Client: The target is a DUF2922 domain-containing protein from Dialister: MKNLALVFKTNSKSTMTITLANPRDNVTLDEVKAAAAKMIPVLVTSAGADVTGLEKATVITTSEEELA

The starting nanobody is: QLQLQESGPGLVKPSETLSLTCTVSGGSIGSGGHYWGWIRQPPGKGLEWIGHIYHSGSTDYNPSLENRVTISVDTSKNQFSLKLSSVTAADTAVYYCARGPENIKYDDGYAYLYRGQGTLVTVSS

In silico complex, binder last:
Amino acid sequence: MKNLALVFKTNSKSTMTITLANPRDNVTLDEVKAAAAKMIPVLVTSAGADVTGLEKATVITTSEEELA
Amino acid sequence: QLQLQESGPGLVKPSETLSLTCTVSGGSIGSGGHYWGWIRQPPGKGLEWIGHIYHSGSTDYNPSLENRVTISVDTSKNQFSLKLSSVTAADTAVYYCARGPENIKYDDGYAYLYRGQGTLVTVSS
């Protein structure tokens, strides 16, 4: 199972992380940066901080194996 | 085309309840897949999420406001509402109703891809 985690920086000390399920296997960093730039104006934080940019993007792969 | 329109009083006295309604057109609250919410922008500050409601009636509220906030939905009128009790001058802001997609996991805050034009609510004696 794969998830794409996008970490956005704010104008405060905190960050905002968004996790998207099932990213495309061949997604590139340039594609992610472009999508993230479109998301920034629509992100709203609990403390009213402004989201200012993408800090990093990570593909997280999780697997489970049941021991027999 | 989805449109959201805020309505309600622009002036509220301290200690009273702020009450707003959002009327939705070009889409249906009852179809699911989205959360329907309220965000606000106090003068000189950024946007802060207040809370949202799902077509099921389940709610998520900003913890800093949760003891004063009620959001409700009327799917038959295609409307949802905000009540914020015990207001003070700190609650003066432009209030927007908004819609965001389900199926995104957040650690803080939310995305609201569609918003109304906003309505200024002033808390003043």

Where do they meet?

Consultant: The binder's CDR3 makes backbone hydrogen bonds along two target stretches, Thr15 to Leu20 and Val42 to Val44. Its framework covers target Val44, Thr45 and the following loop at Ser46 and Gly48. Numbering is sequential along each chain, not by an antibody scheme. All structures and binding outcomes here are computed predictions, not measurements.

Client: The first trial is binder Tyr106→His. What happens?

Consultant: Predicted affinity falls sharply against the start. Tyr106, in CDR3, rests on target Met16 and Ile18, while the histidine variant has no reliable placement. A smaller, more polar ring probably covers these hydrophobic residues poorly.

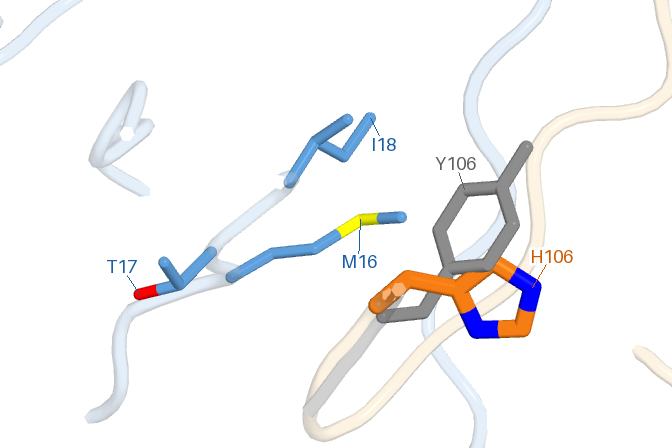
Tyr106→His, with the old side chain gray, the new one orange, and target Met16, Thr17 and Ile18 blue. Only one of the repeated predictions is pictured each time, with dashes for its possible hydrogen bonds; the discussion ignores those that don't recur across predictions.

Client: And Tyr110→Val, also in CDR3?

Consultant: There is a large fall in predicted affinity. Tyr110 forms a backbone hydrogen bond with target Val44, and with valine the complex becomes uncertain. Valine has the same backbone groups, so the side chain seems to matter too.

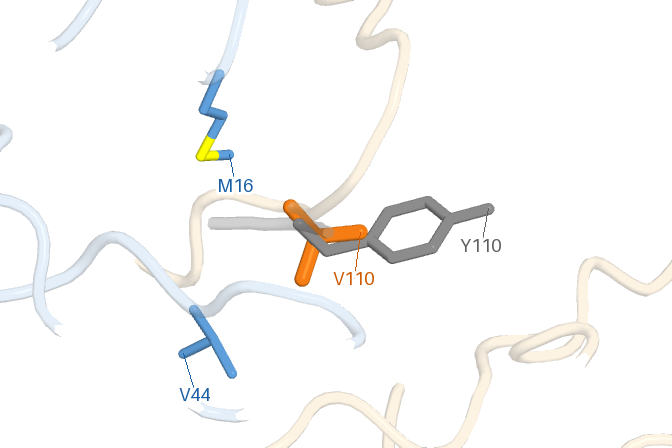
Tyr110→Val beside target Met16 and Val44.

Client: What about Tyr112→Phe?

Consultant: Predicted affinity rises, making this the running best. Both rings lie against target Val44, and the CDR3 backbone here still bonds to Val42. The unchanged contacts don't explain the gain, though dropping the hydroxyl may suit these nonpolar neighbours.

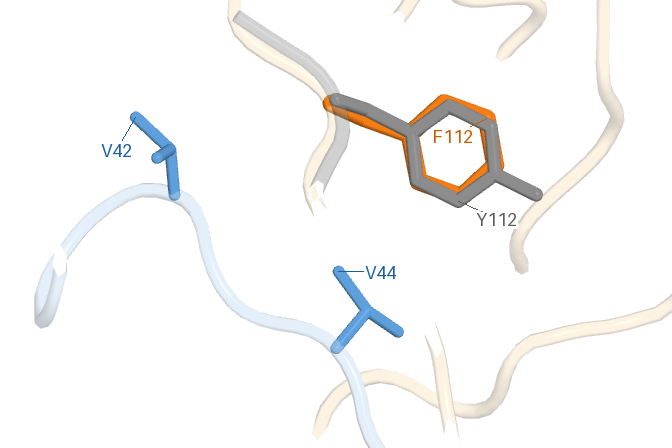
Tyr112→Phe with target Val42 and Val44.

Client: With Phe112 in place, how does Gly109→Asp fare?

Consultant: It brings a steep fall in predicted affinity. Gly109, in CDR3, just brushes target Met16, Val44, Thr45 and Ser46, whereas aspartate yields no dependable complex. There may be little room for a side chain between the two target stretches.

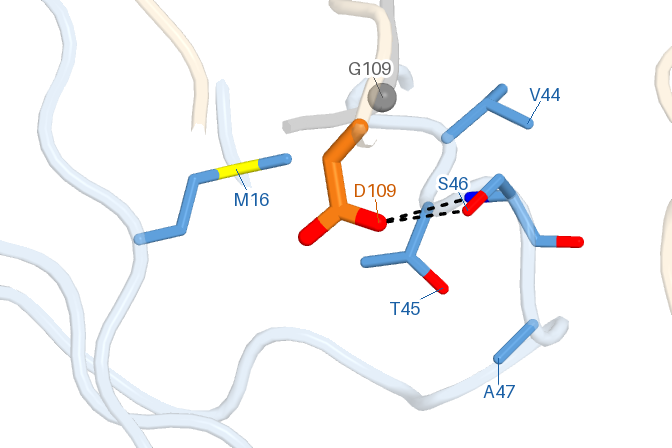
Gly109→Asp among target Met16, Val44, Thr45 and Ser46.

Client: What does Tyr110→Gln do?

Consultant: Predicted affinity falls a long way. The backbone bond to target Val44 survives, and binder Trp49 even gains contact with that valine. The contacts don't account for the loss, which suggests the aromatic ring contributes something, perhaps support for the loop.

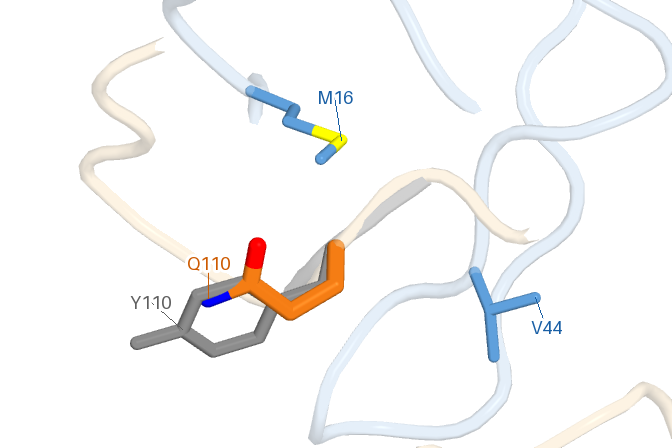
Tyr110→Gln near target Met16 and Val44.

Client: And Asp107→Ser in CDR3?

Consultant: Predicted affinity holds about level, so Asp107 stays. Serine keeps the packing against target Thr17 and the bonding to its backbone, but loses the hydrogen bond to its side chain. That bond and the negative charge appear dispensable.

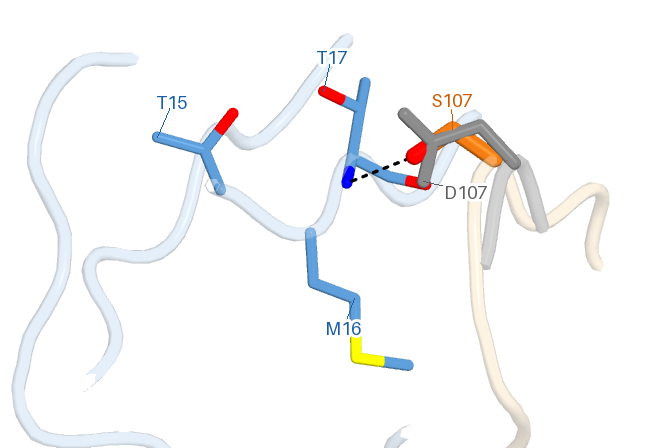
Asp107→Ser alongside target Thr15, Met16 and Thr17.

Client: How about Ile104→Leu?

Consultant: Little changes in predicted affinity, and the swap is not kept. In the running best, this CDR3 isoleucine touches target Leu20; leucine reaches Ile18 as well. Either hydrophobic shape seems adequate.

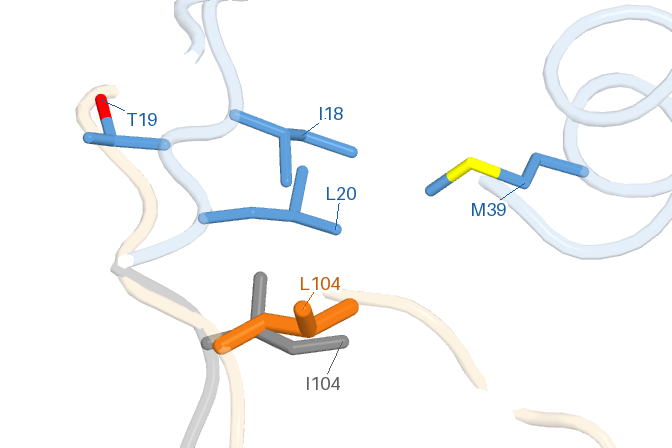
Ile104→Leu with target Ile18, Thr19, Leu20 and Met39.

Client: What comes of Asn103→Gly?

Consultant: A rise in predicted affinity, so Gly103 joins the running best. Neither residue has a lasting contact with the target, but nearby binder Lys105 now packs against target Thr19. Glycine's flexibility may help CDR3 settle along that strand.

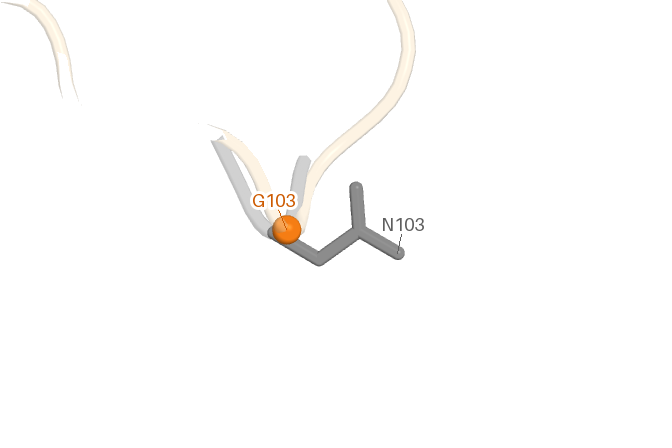
Asn103→Gly, with no target residue close enough to draw.

Client: On that background, what about Tyr106→Trp?

Consultant: Predicted affinity falls heavily. Tryptophan keeps target Met16 and Ile18 and extends to Met39 and Leu43. Elsewhere, the binder gains contacts at target Ser46 and Gly48, while its Lys105 loses packing on Thr19 and its Asp107 loses some hydrogen bonding to Thr17. The bulkier ring may displace the loop, though these mixed changes don't establish a cause.

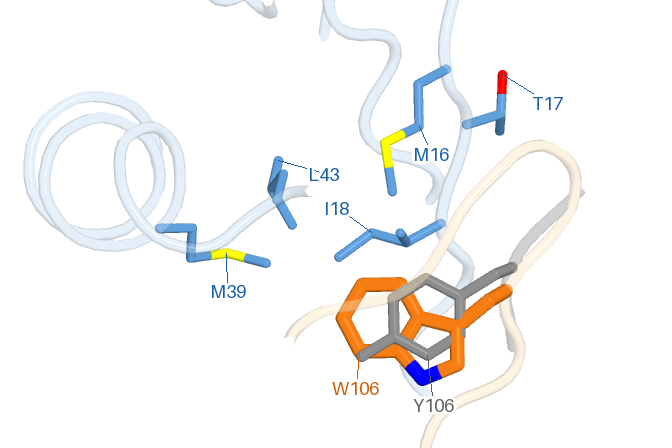
Tyr106→Trp amid target Met16, Ile18, Met39 and Leu43.

Client: And Tyr110→Glu?

Consultant: The fall in predicted affinity is large. Where tyrosine paired with the backbone of target Val44, glutamate leaves no trustworthy arrangement. Together with valine and glutamine, this points to a need for the ring.

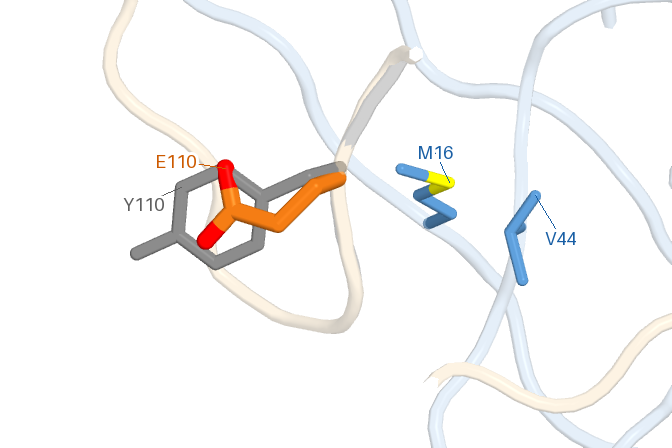
Tyr110→Glu next to target Met16 and Val44.

Client: How does Gly109→Lys do?

Consultant: Predicted affinity falls far below the running best. Glycine's light contact with target Met16 and Val44 to Ser46 gives way to an uncertain complex. Both charges fare badly here, so space is the likelier problem.

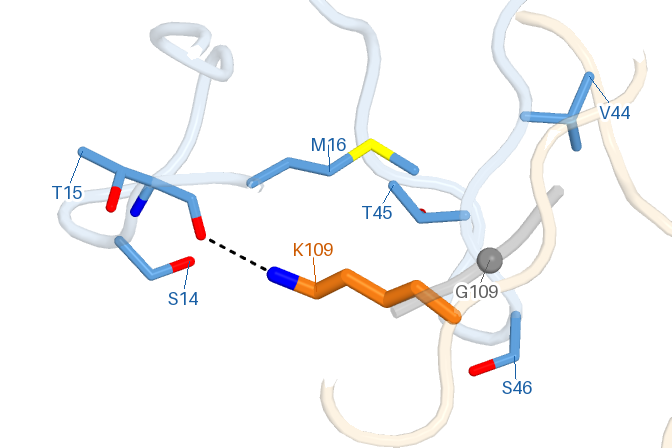
Gly109→Lys with target Met16, Val44, Thr45 and Ser46.

Client: What about Gly109→Thr?

Consultant: Again predicted affinity falls sharply, and the binder has no convincing placement. Even a modest, neutral side chain seems too much beside target Met16 and Val44, or the loop may need a backbone shape that glycine adopts most easily.

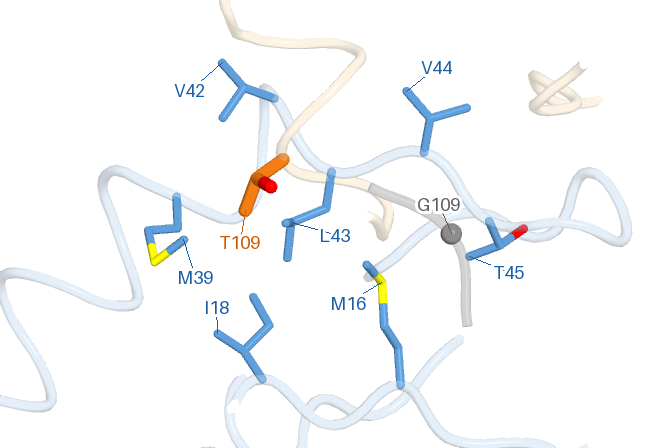
Gly109→Thr laid onto the earlier design's pose, with target Met16, Leu43, Val44 and Thr45.

Client: And Asp107→Val?

Consultant: That swap makes predicted affinity fall steeply. Aspartate hydrogen bonds to target Thr17, while the valine variant cannot be placed reliably. Unlike serine, valine is branched and nonpolar, which may fit this strand edge poorly.

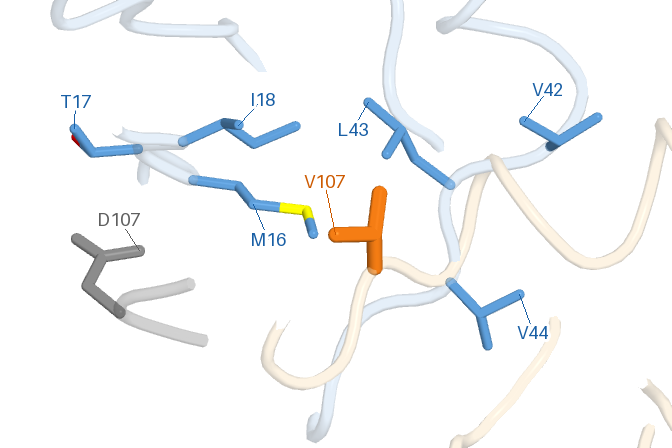
Asp107→Val overlaid on the earlier design's pose, with target Met16, Thr17 and Ile18.

Client: What happens with Asp107→Tyr?

Consultant: Predicted affinity falls markedly. No dependable pairing with target Thr17 remains. Tyrosine carries a hydroxyl, as serine does, so its bulk is the more probable obstacle.

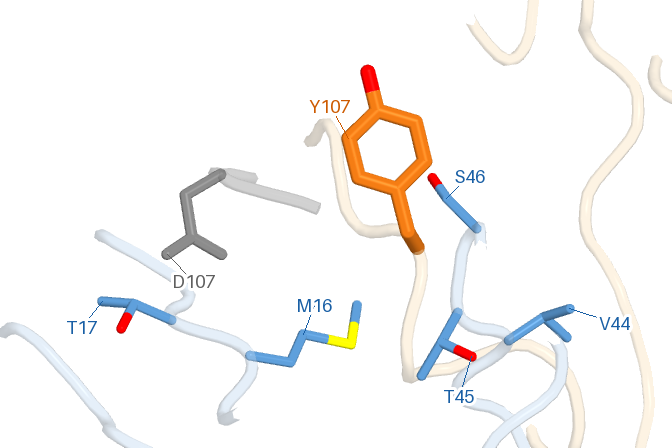
Asp107→Tyr superimposed on the earlier design's pose, with target Met16, Thr17 and Val44.

Client: How about Tyr106→Asp?

Consultant: A large fall in predicted affinity follows. The ring that covered target Met16 and Ile18 is gone, and the complex is uncertain. A short, charged side chain is presumably a poor partner for that greasy patch.

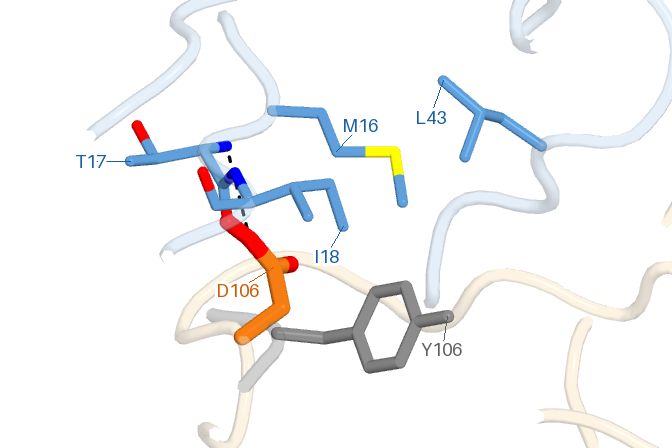
Tyr106→Asp beside target Met16, Thr17, Ile18 and Leu43.

Client: And Asp107→Trp?

Consultant: Predicted affinity falls by a wide margin. No credible arrangement replaces aspartate's contacts with target Thr17. Only serine has matched aspartate here, suggesting the position needs something small and polar.

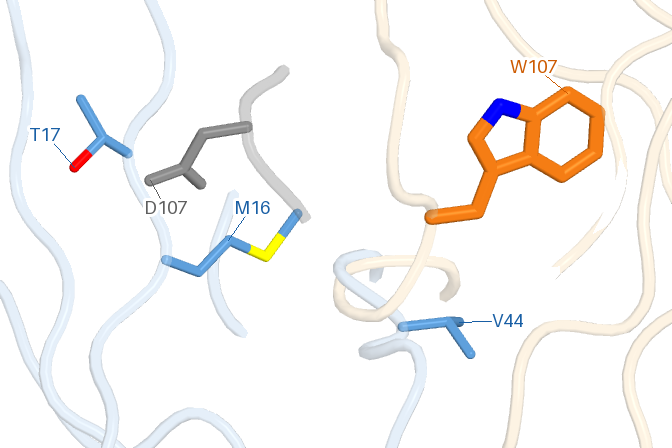
Asp107→Trp laid over the earlier design's pose, with target Met16, Thr17 and Val44.

Client: What does Asp108→Gly do in CDR3?

Consultant: Predicted affinity rises, and the swap is carried forward. Aspartate used its side chain to hydrogen bond with target Ser46; glycine bonds to it backbone to backbone. In the binder's framework, Gly46 gains a backbone bond to target Gly48, Glu48 packs against that same glycine, and Trp49 meets target Ser46. Binder Asp107 retains only its backbone pairing with Thr17. Removing the side chain may let the target's loop sit closer, outweighing that loss.

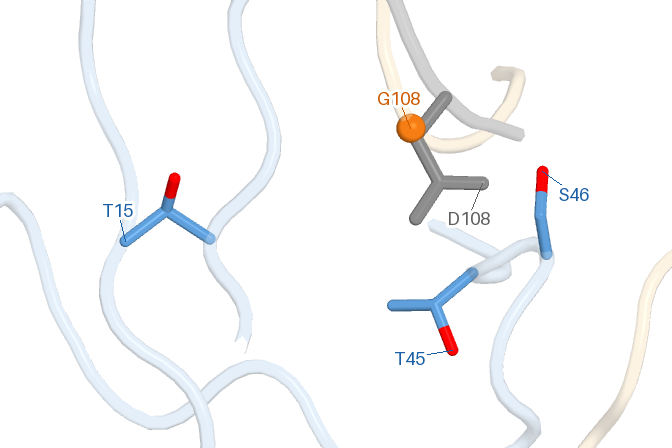
Asp108→Gly near target Thr15, Thr45 and Ser46.

Client: With Gly108 included, how does Ala111→Met fare?

Consultant: Predicted affinity is about the same, so alanine stays. It only grazes target Met16, Val42 and Leu43, whereas methionine reaches from CDR3 to pack against Met39, Val42 and Leu43. However, binder Arg115 loses its bonds to the backbone of target Pro41 and Val42, and binder Gly46 its bond to Gly48. Gains and losses may cancel.

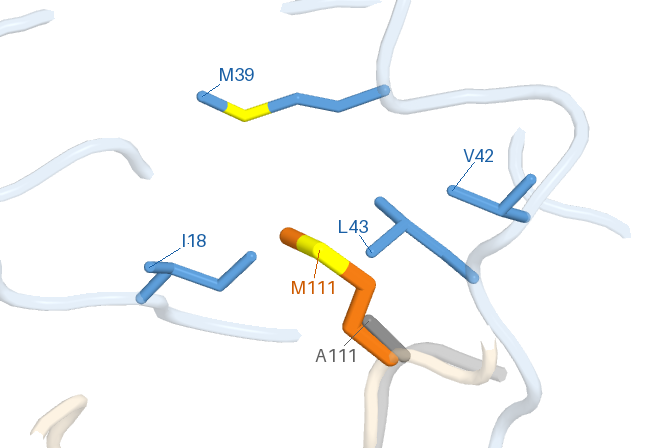
Ala111→Met among target Ile18, Met39, Val42 and Leu43.

Client: And Ile104→Val?

Consultant: Predicted affinity barely moves, and the running best stands. Valine keeps target Leu20 and adds Ile18, while binder Gly46 loses its bond to target Gly48. As with leucine, the exact hydrophobic shape seems unimportant.

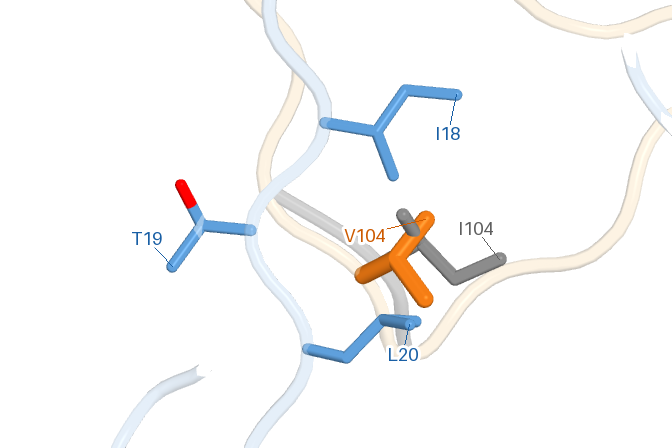
Ile104→Val alongside target Ile18, Thr19 and Leu20.

Client: Which design ranks highest overall?

Consultant: The one with Asn103→Gly + Asp108→Gly + Tyr112→Phe, whose predicted affinity is far above the start's and whose interface is modelled with confidence: QLQLQESGPGLVKPSETLSLTCTVSGGSIGSGGHYWGWIRQPPGKGLEWIGHIYHSGSTDYNPSLENRVTISVDTSKNQFSLKLSSVTAADTAVYYCARGPEGIKYDGGYAFLYRGQGTLVTVSS

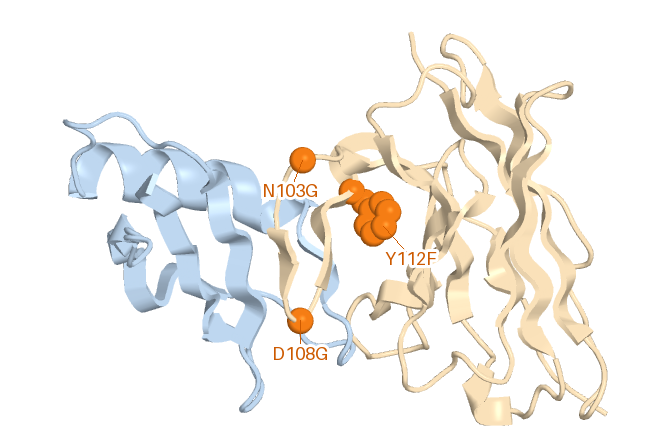
The whole final complex, with the target pale blue, the binder pale orange and side chains that differ from the start as orange spheres.

Client: So what does this target want from a binder?

Consultant: The predictions favor a CDR3 that pairs its backbone with both target stretches: binder positions 105 and 107 with Thr19 and Thr17, and 108, 110 and 112 with Ser46, Val44 and Val42. Hydrophobic packing surrounds those bonds, with binder Ile39, Leu47 and Phe112 on target Val44, Leu113 on Val42, and Tyr106 on Ile18. The framework adds hydrogen bonds through Gly46, Trp49, Asn62 and Arg115.

Among the binder side chains compared, they favor tyrosine at 106 and 110, phenylalanine at 112, and glycine at 103, 108 and 109. Position 107 suits a small polar residue, and 104 accepts isoleucine, leucine or valine. They argue against adding a side chain at 109, putting a bulky or nonpolar one at 107, or replacing either favored tyrosine, even when the replacement touches more of the target.